Mutations at the interface of an antibody Fv with a GCN5 family acetyltransferase

The target is a GCN5 family acetyltransferase from Alphaproteobacteria.

Target sequence: MPFEPVIRETDTPSLESYQQGLAVLRAFTGQQVGPPDNHDFALLITAPGETAVLGGLWAQSRWGAFYIDMIVVPEALRGTGVGTDLMTRAEAEARRRGCHLMWLDTYAFQARPFYERLGFEVFATMEGPAPFYPRWFMRKGLG

Starting Fv, numbered sequentially along each chain: VH: QVQLVQSGAEVKKPGASVKVSCKASGYKFEHFTHVWVRQAPGQGLEWMGDLLPLLDNPFYSENFKGRVTMTRDTSTSTVYMELSSLRSEDTAVYYCARERDETGAIDHWGQGTLVTVSS VL: DIQMTQSPSSLSASVGDRVTITCQASQDTYLYMSWYQQKPGKAPKLLIYYTDKLADGVPSRFSGSGSGQDYTLTISSLQPEDFATYYCLQTYSKQITFGQGTKLEIK

Here is the predicted structure of the unmutated complex.
């Protein structure tokens, strides 16, 4: 039976509400492309003998593409090659998973030059008037 | 300790080539972009190009494209810059240097190599 | 390419003076600006990276500031050893670009 829906707004959505919405989406998407193909990956930086995470790299692969969600190098380790090491390890994992490309997005004030030195290239941009900062979508083919 | 030690001074005739070496030590050589910068007498600093040894991906200044070749040997942690078809205006001190990853600021410099081109 | 215009091209100042050197880029460099000191016969030395971060071993009288296209190096109280030529460098684009230099002479 049809019903009269209630639409509520919130600026503080819960994790539970997000997971409920995602379950509805996945039921529909499964009819189109089969089961979800999301596989997480992380590289975690800790001090020796500690479990507290100081930084790292977070990624996921889906349908042969490896998306880098976040890379964080703690201040004390910046400029020391750790960022490059994280990206190199992520590339090795992407290749082990059989991914054909890696991709990420970054804002203009962030690390675009860093990714370019590692072989990523801009393939799309998003621009707007202030206070919007240009945002770049970057990829690296894995051949 | 991060070090960049360059080969010694060279004297060349116009039309010749020169190859300058730069041996790195004290860091993960393959993970840092290496830069070549020159300075003619009494002049400013001029970027020539760079290379990340990990990827062997030289990228050249438009002013030198076609005359410059940058290479590396990972077994000896050495980068090379070769400049061909030398002219008298190529007389300069040639520096190799290392960029910080992420920001690209040049945090360590070799001692420089004087190349003199005269007939 | 991003053009870098450094000002002034030269200046003379006395010990204890506050000195300001500027770089103007032809487009936004998003804080990817660094500053170098070069003494005669020596390689350049990094002073400031990422606009305002002091390199290791550099005295605190050196500071950097700026954003967008306009960046500044400041020496708060000039010392005799600060006689040198100063360069800015943008590293935002693949074609990185030095300013033309500022020669600082001590009166």
């Amino acid at each position: 039976m049809p019903f009269e829906p209630v639409i509520r707004e919130t600026d503080t959505p819960s994790l539970e509400s997000y997971q409920q919405g995602l379950a509805v989406l996945r039921a529909f998407t499964g009819q189109q492309v089969g089961p979800p193909d999301n596989h997480d990956f992380a590289l975690l930086i800790t001090a020796p003998g500690e479990t507290a995470v100081l930084g790292g790299l977070w990624a996921q692969s889906r349908w042969g593409a490896f998306y880098i969600d976040m890379i964080v190098v703690p201040e004390a380790l910046r400029g020391t090659g750790v960022g490059t090491d994280l990206m190199t390890r992520a590339e090795a994992e992407a290749r082990r998973r059989g991914c054909h490309l890696m991709w990420l997005d970054t804002y203009a004030f962030q690390a675009r030059p860093f990714y370019e030195r590692l072989g990523f290239e801009v393939f799309a941009t998003m621009e707007g008037p202030a206070p919007f900062y240009p945002r770049w979508f970057m990829r690296k083919g894995l051949g | 300790q991060v070090q960049l030690v360059q080969s010694g001074a060279e004297v060349k005739k116009p039309g010749a080539s020169v190859k300058v070496s730069c041996k790195a030590s004290g860091y993960k050589f393959e993970h840092f972009t290496h830069v070549w910068v020159r300075q003619a007498p009494g002049q400013g600093l001029e970027w020539m190009g760079d290379l990340l040894p990990l990827l062997d991906n030289p990228f050249y200044s438009e002013n030198f494209k076609g005359r410059v070749t940058m290479t590396r040997d990972t077994s000896t942690s050495t980068v090379y810059m070769e400049l061909s078809s030398l002219r008298s205006e190529d007389t300069a001190v040639y520096y190799c240097a290392r960029e910080r990853d992420e920001t690209g600021a040049i945090d360590h410099w070799g001692q420089g190599t004087l190349v003199t081109v005269s007939s | 390419d991003i053009q870098m215009t450094q000002s002034p091209s030269s200046l003379s100042a006395s010990v204890g003076d506050r000195v300001t050197i500027t770089c103007q880029a032809s487009q936004d460099t998003y804080l990817y600006m660094s500053w170098y000191q070069q003494k005669p016969g020596k390689a350049p030395k990094l002073l400031i990276y990422y606009t305002d971060k002091l390199a290791d071993g550099v005295p605190s009288r050196f500071s950097g500031s700026g954003s967008g296209q306009d960046y500044t190096l400041t020496i708060s109280s000039l010392q005799p050893e600060d006689f040198a030529t100063y360069y800015c460098l943008q590293t935002y684009s693949k074609q990185i670009t030095f300013g033309q230099g500022t020669k600082l002479e001590i009166k």

All structures and binding outcomes here are computed predictions, not measurements.

The first trial makes heavy H31R in CDR-H1, where histidine rests against the target's helical Thr84 and Asp85. Compared with the parent sequence, the best design so far, the variant is predicted to bind more weakly and is dropped. Arginine touches target Gly81 and forms a salt bridge with Asp85, which apparently does not make up for leaving Thr84 and for a hydrogen bond lost at heavy Asn57.

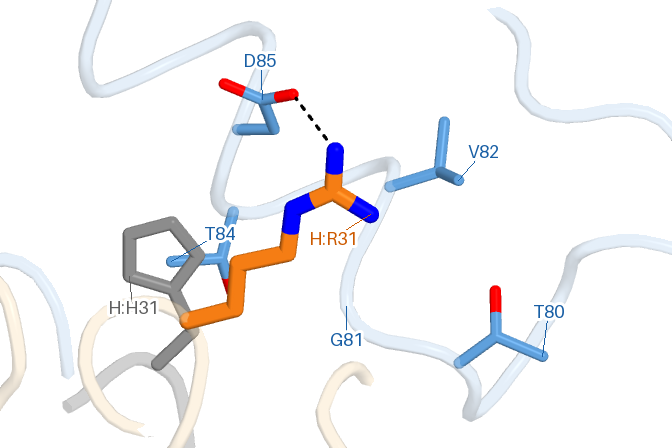
Heavy H31R near target Gly81, Thr84 and Asp85, with the old side chain gray, the new one orange and the target blue. Each close-up shows one of several predicted models, with close polar atoms joined by dashes; the discussion ignores those that don't recur across predictions.

Heavy D101L replaces a CDR-H3 aspartate that hydrogen bonds to the target backbone at Gly79, Gly81, Gly83 and Thr84, and to the Thr84 side chain. Following this mutation, the modelled complex is far less stable, and the parent sequence stays. No reliable pose emerges. A carboxylate suits the exposed amides of a glycine-rich loop entering a helix, and leucine probably fails because its side chain cannot accept hydrogen bonds.

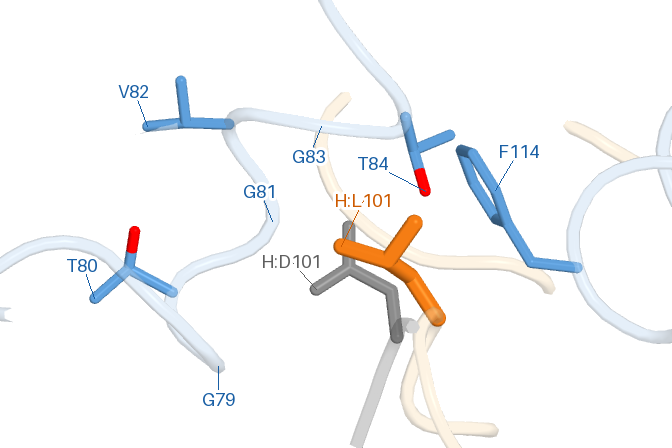
Heavy D101L beside target Gly79 to Thr84.

The next trial pairs heavy T33S, at a CDR-H1 threonine that grazes target Arg117, with heavy D101I at the same loop-binding aspartate. Predicted affinity decreases sharply, and neither is kept. The variant cannot be placed with confidence. Losing the carboxylate is the likely cause, though the two effects are not separated.

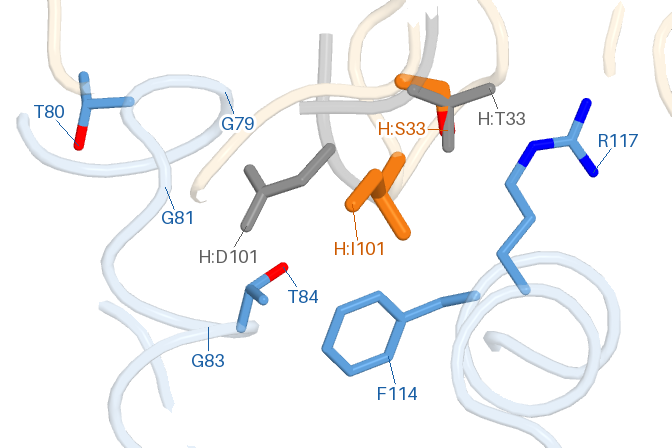
Heavy T33S and D101I laid onto the parent pose, near target Gly79, Thr84 and Arg117.

Heavy E102Q alters a CDR-H3 glutamate lying against target Val73 and Phe114. The variant is expected to bind much more weakly than the parent sequence and is discarded. Its pose is too uncertain to give contacts, but glutamine nearly matches glutamate in shape, which suggests that the negative charge matters.

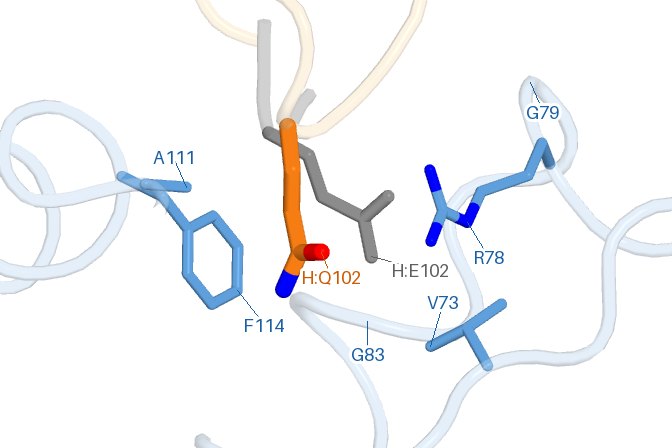
Heavy E102Q among target Val73, Arg78 and Phe114.

Light I96K changes a CDR-L3 isoleucine in marginal contact with target Arg117. With lysine, the computed complex is less stable, so isoleucine remains. Lysine finds no lasting partner on the target, and the salt bridge of target Arg117 moves from heavy Glu99 to heavy Asp50. The added positive charge may push that arginine into a poorer arrangement.

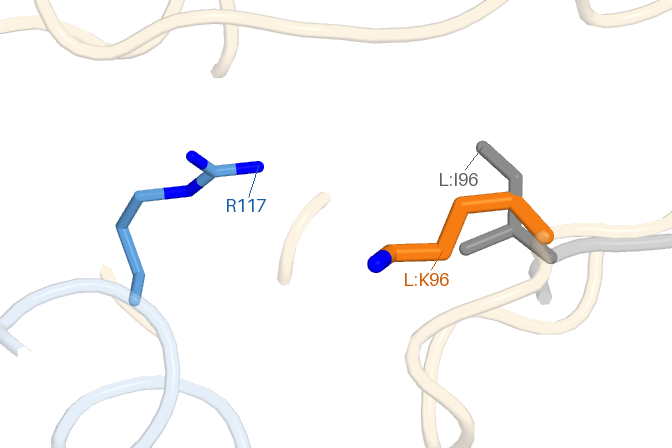
Light I96K beside target Arg117.

Heavy H31Y returns to the histidine on target Thr84 and Asp85. Predicted affinity increases, and the variant becomes the parent sequence. Tyrosine keeps both contacts, reaches target Thr88 and hydrogen bonds to Asp85, while heavy Thr33 settles against target Arg117. Unlike arginine, the ring extends along the helix without giving up Thr84, which plausibly explains the gain.

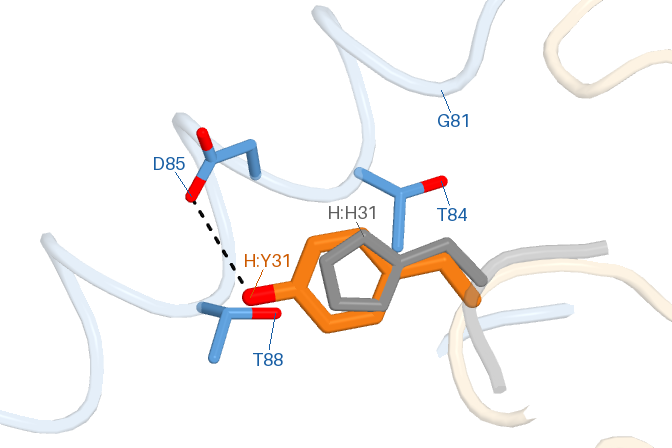
Heavy H31Y with target Thr84, Asp85 and Thr88.

Heavy D101L is now tried on this background, where the aspartate also bonds to the backbone of target Thr80. Against the parent sequence, the variant is predicted to bind far more weakly and is rejected. Leucine leaves the loop for target Phe114, Arg117 and Leu118, and heavy Tyr31 and Arg100 lose their hydrogen bonds. Hydrophobic contact seems a poor substitute for the polar network.

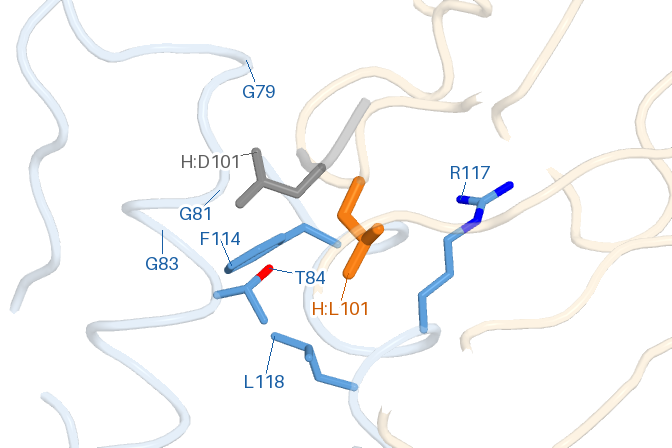
Heavy D101L with target Gly79, Thr84, Phe114 and Leu118.

Light Y92W enlarges a CDR-L3 tyrosine that touches target Pro113 and Trp136 and hydrogen bonds to the Ala108 backbone. The modelled complex is about equally stable, and the parent sequence is unchanged. Tryptophan trades the hydrogen bond for contact with target Arg112, and light Tyr30 meets target Trp136, so gains and losses may cancel.

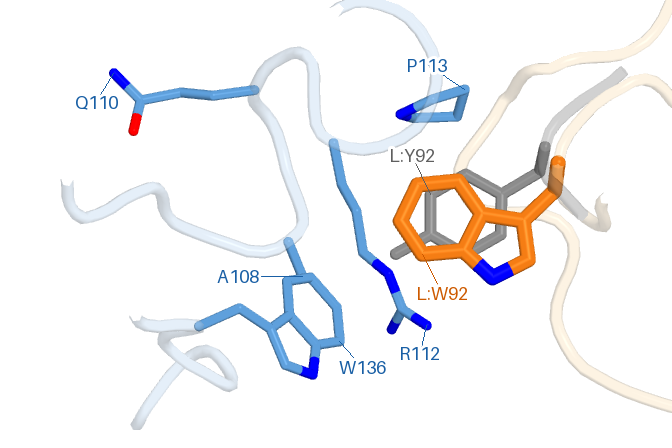
Light Y92W among target Ala108, Arg112, Pro113 and Trp136.

Heavy R100H replaces a CDR-H3 arginine that lies on target Gly79 and hydrogen bonds to the Arg78 backbone. Computed affinity decreases, and arginine is retained. Histidine still touches Gly79 but appears too short to make the bond, and neighbouring heavy Asp101 loses its own bond to target Gly81.

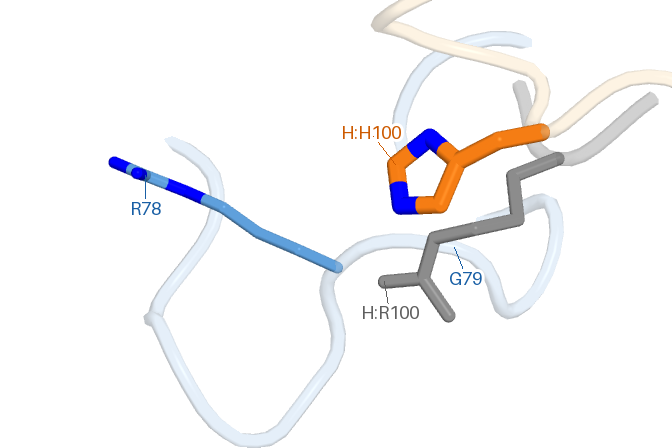
Heavy R100H beside target Arg78 and Gly79.

Heavy E102D shortens the glutamate that now contacts target Val73, Arg78 and Phe114. The variant is predicted to bind more tightly than the parent sequence and is carried forward with heavy Tyr31. Aspartate sits against target Arg78 and Gly79, hydrogen bonding to the latter's backbone. It preserves the charge that glutamine removes, and probably holds it in a better position for the loop.

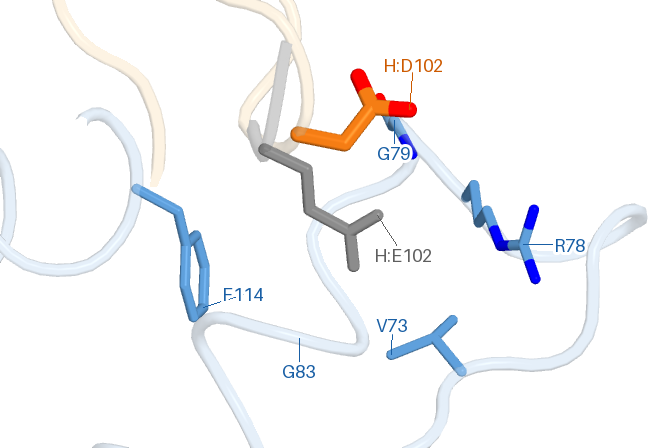
Heavy E102D with target Val73, Arg78, Gly79 and Phe114.

Heavy D101L and light Y92W are then combined, replacing the aspartate bonded to target Gly79, Gly81 and Thr84 and the tyrosine bonded to target Ala108. Following these mutations, the predicted complex is far less stable, and both are set aside. Leucine again turns to target Phe114, Arg117 and Leu118, while tryptophan adds Arg112. The earlier single mutations point to leucine as the cause.

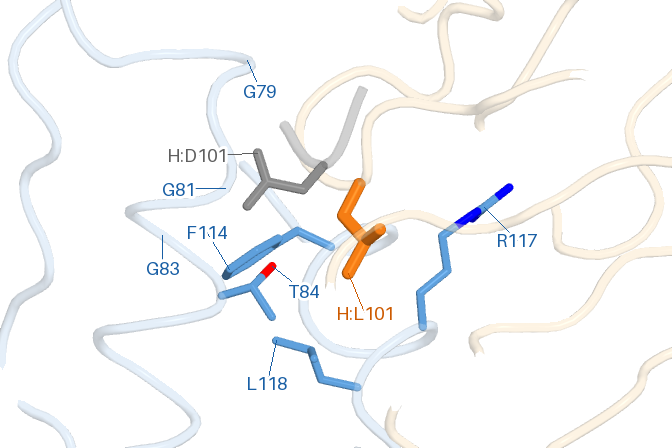
Heavy D101L in the double variant, near target Gly81, Thr84 and Arg117.

Heavy D101L alone follows, removing those same aspartate bonds with light Tyr92 in place. Expected affinity falls steeply, and the parent sequence stands. Leucine takes up the same contacts, while heavy Arg100 loses its hydrogen bond to target Arg78 and heavy Asp102 its packing there. The adjacent aspartate apparently cannot stand in for heavy Asp101.

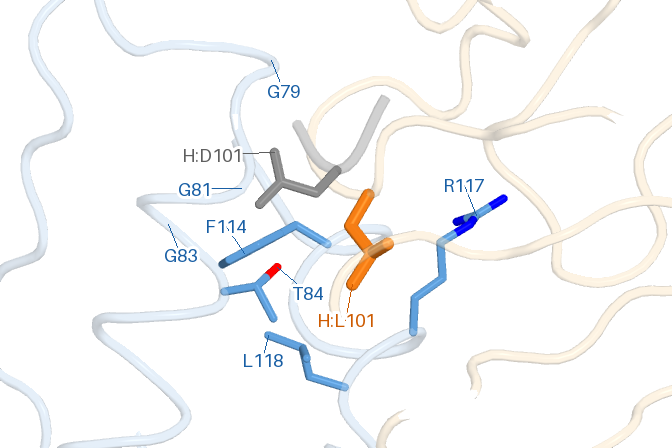
Heavy D101L near target Gly79, Gly81, Phe114 and Arg117.

Heavy G104M, at a CDR-H3 glycine with no persistent target contact, is tried with light Y92W, at the tyrosine on target Ala108, Pro113 and Trp136. In the prediction this variant binds more tightly, and both mutations enter the parent sequence. Methionine lies across the target helix at Pro113, Phe114 and Arg117, and tryptophan covers target Arg112, Pro113 and Trp136. Light Tyr30 leaves target Phe109, and light Lys53 loses a salt bridge to target Glu75. Since Y92W alone changed little on an earlier background, methionine's new nonpolar contact is the likelier source of the gain, but it is not tested alone.

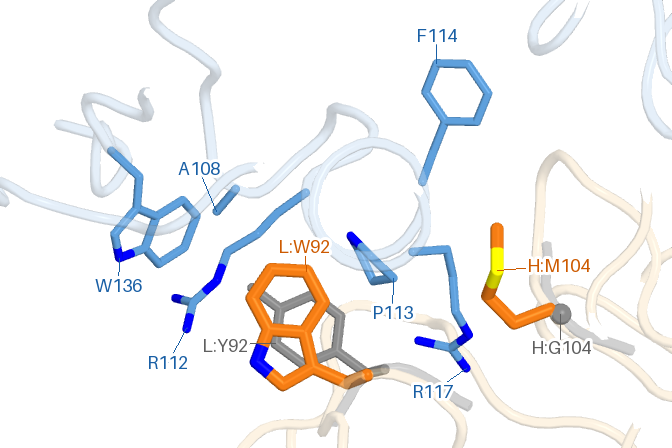
Heavy G104M and light Y92W with target Arg112, Pro113, Phe114, Arg117 and Trp136.

Heavy L54V trims a CDR-H2 leucine that only brushes target Thr84, Thr88 and Leu118. The modelled complex is about as stable as before, and leucine stays. Valine rests on target Thr88, while heavy Tyr31 exchanges its bond to target Asp85 for one from its backbone to Thr84. Such rearrangements seem to balance out.

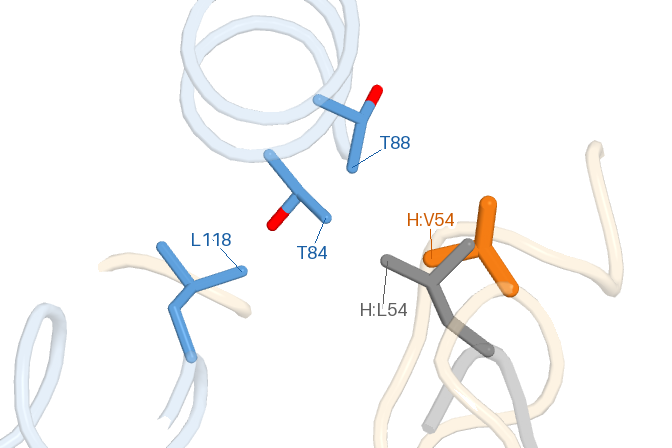
Heavy L54V near target Thr84, Thr88 and Leu118.

The best design carries heavy H31Y, E102D and G104M with light Y92W. Its interface is modelled with confidence, and it is predicted to bind far better than the starting Fv.

Final sequence: VH: QVQLVQSGAEVKKPGASVKVSCKASGYKFEYFTHVWVRQAPGQGLEWMGDLLPLLDNPFYSENFKGRVTMTRDTSTSTVYMELSSLRSEDTAVYYCARERDDTMAIDHWGQGTLVTVSS VL: DIQMTQSPSSLSASVGDRVTITCQASQDTYLYMSWYQQKPGKAPKLLIYYTDKLADGVPSRFSGSGSGQDYTLTISSLQPEDFATYYCLQTWSKQITFGQGTKLEIK

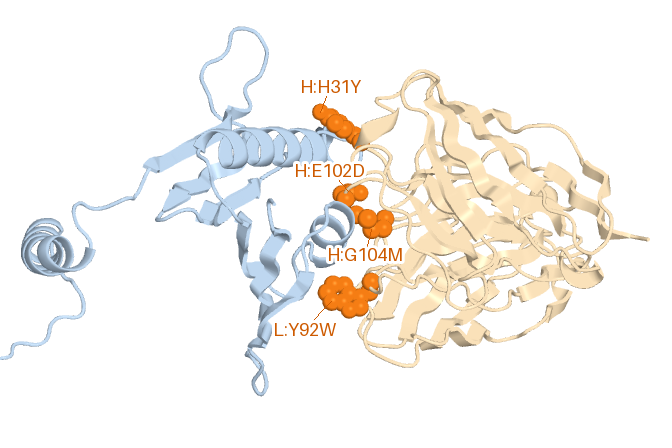
The final complex, with the target pale blue, the binder pale orange and the mutated side chains as orange spheres.

The predictions favor a polar grip on the target from Arg78 to Thr84. This calls for aspartate at heavy 101, arginine at heavy 100 and an acid, preferably aspartate, at heavy 102. On the neighbouring helices they favor heavy Tyr31 against target Thr84 and Asp85, and heavy Glu99 paired with target Arg117. The surface around target Pro113 suits bulky nonpolar groups, here heavy Met104 together with light Trp92. The predictions argue against aliphatic residues at heavy 101, a neutral amide at heavy 102, histidine at heavy 100, and added positive charge at heavy 31 or light 96.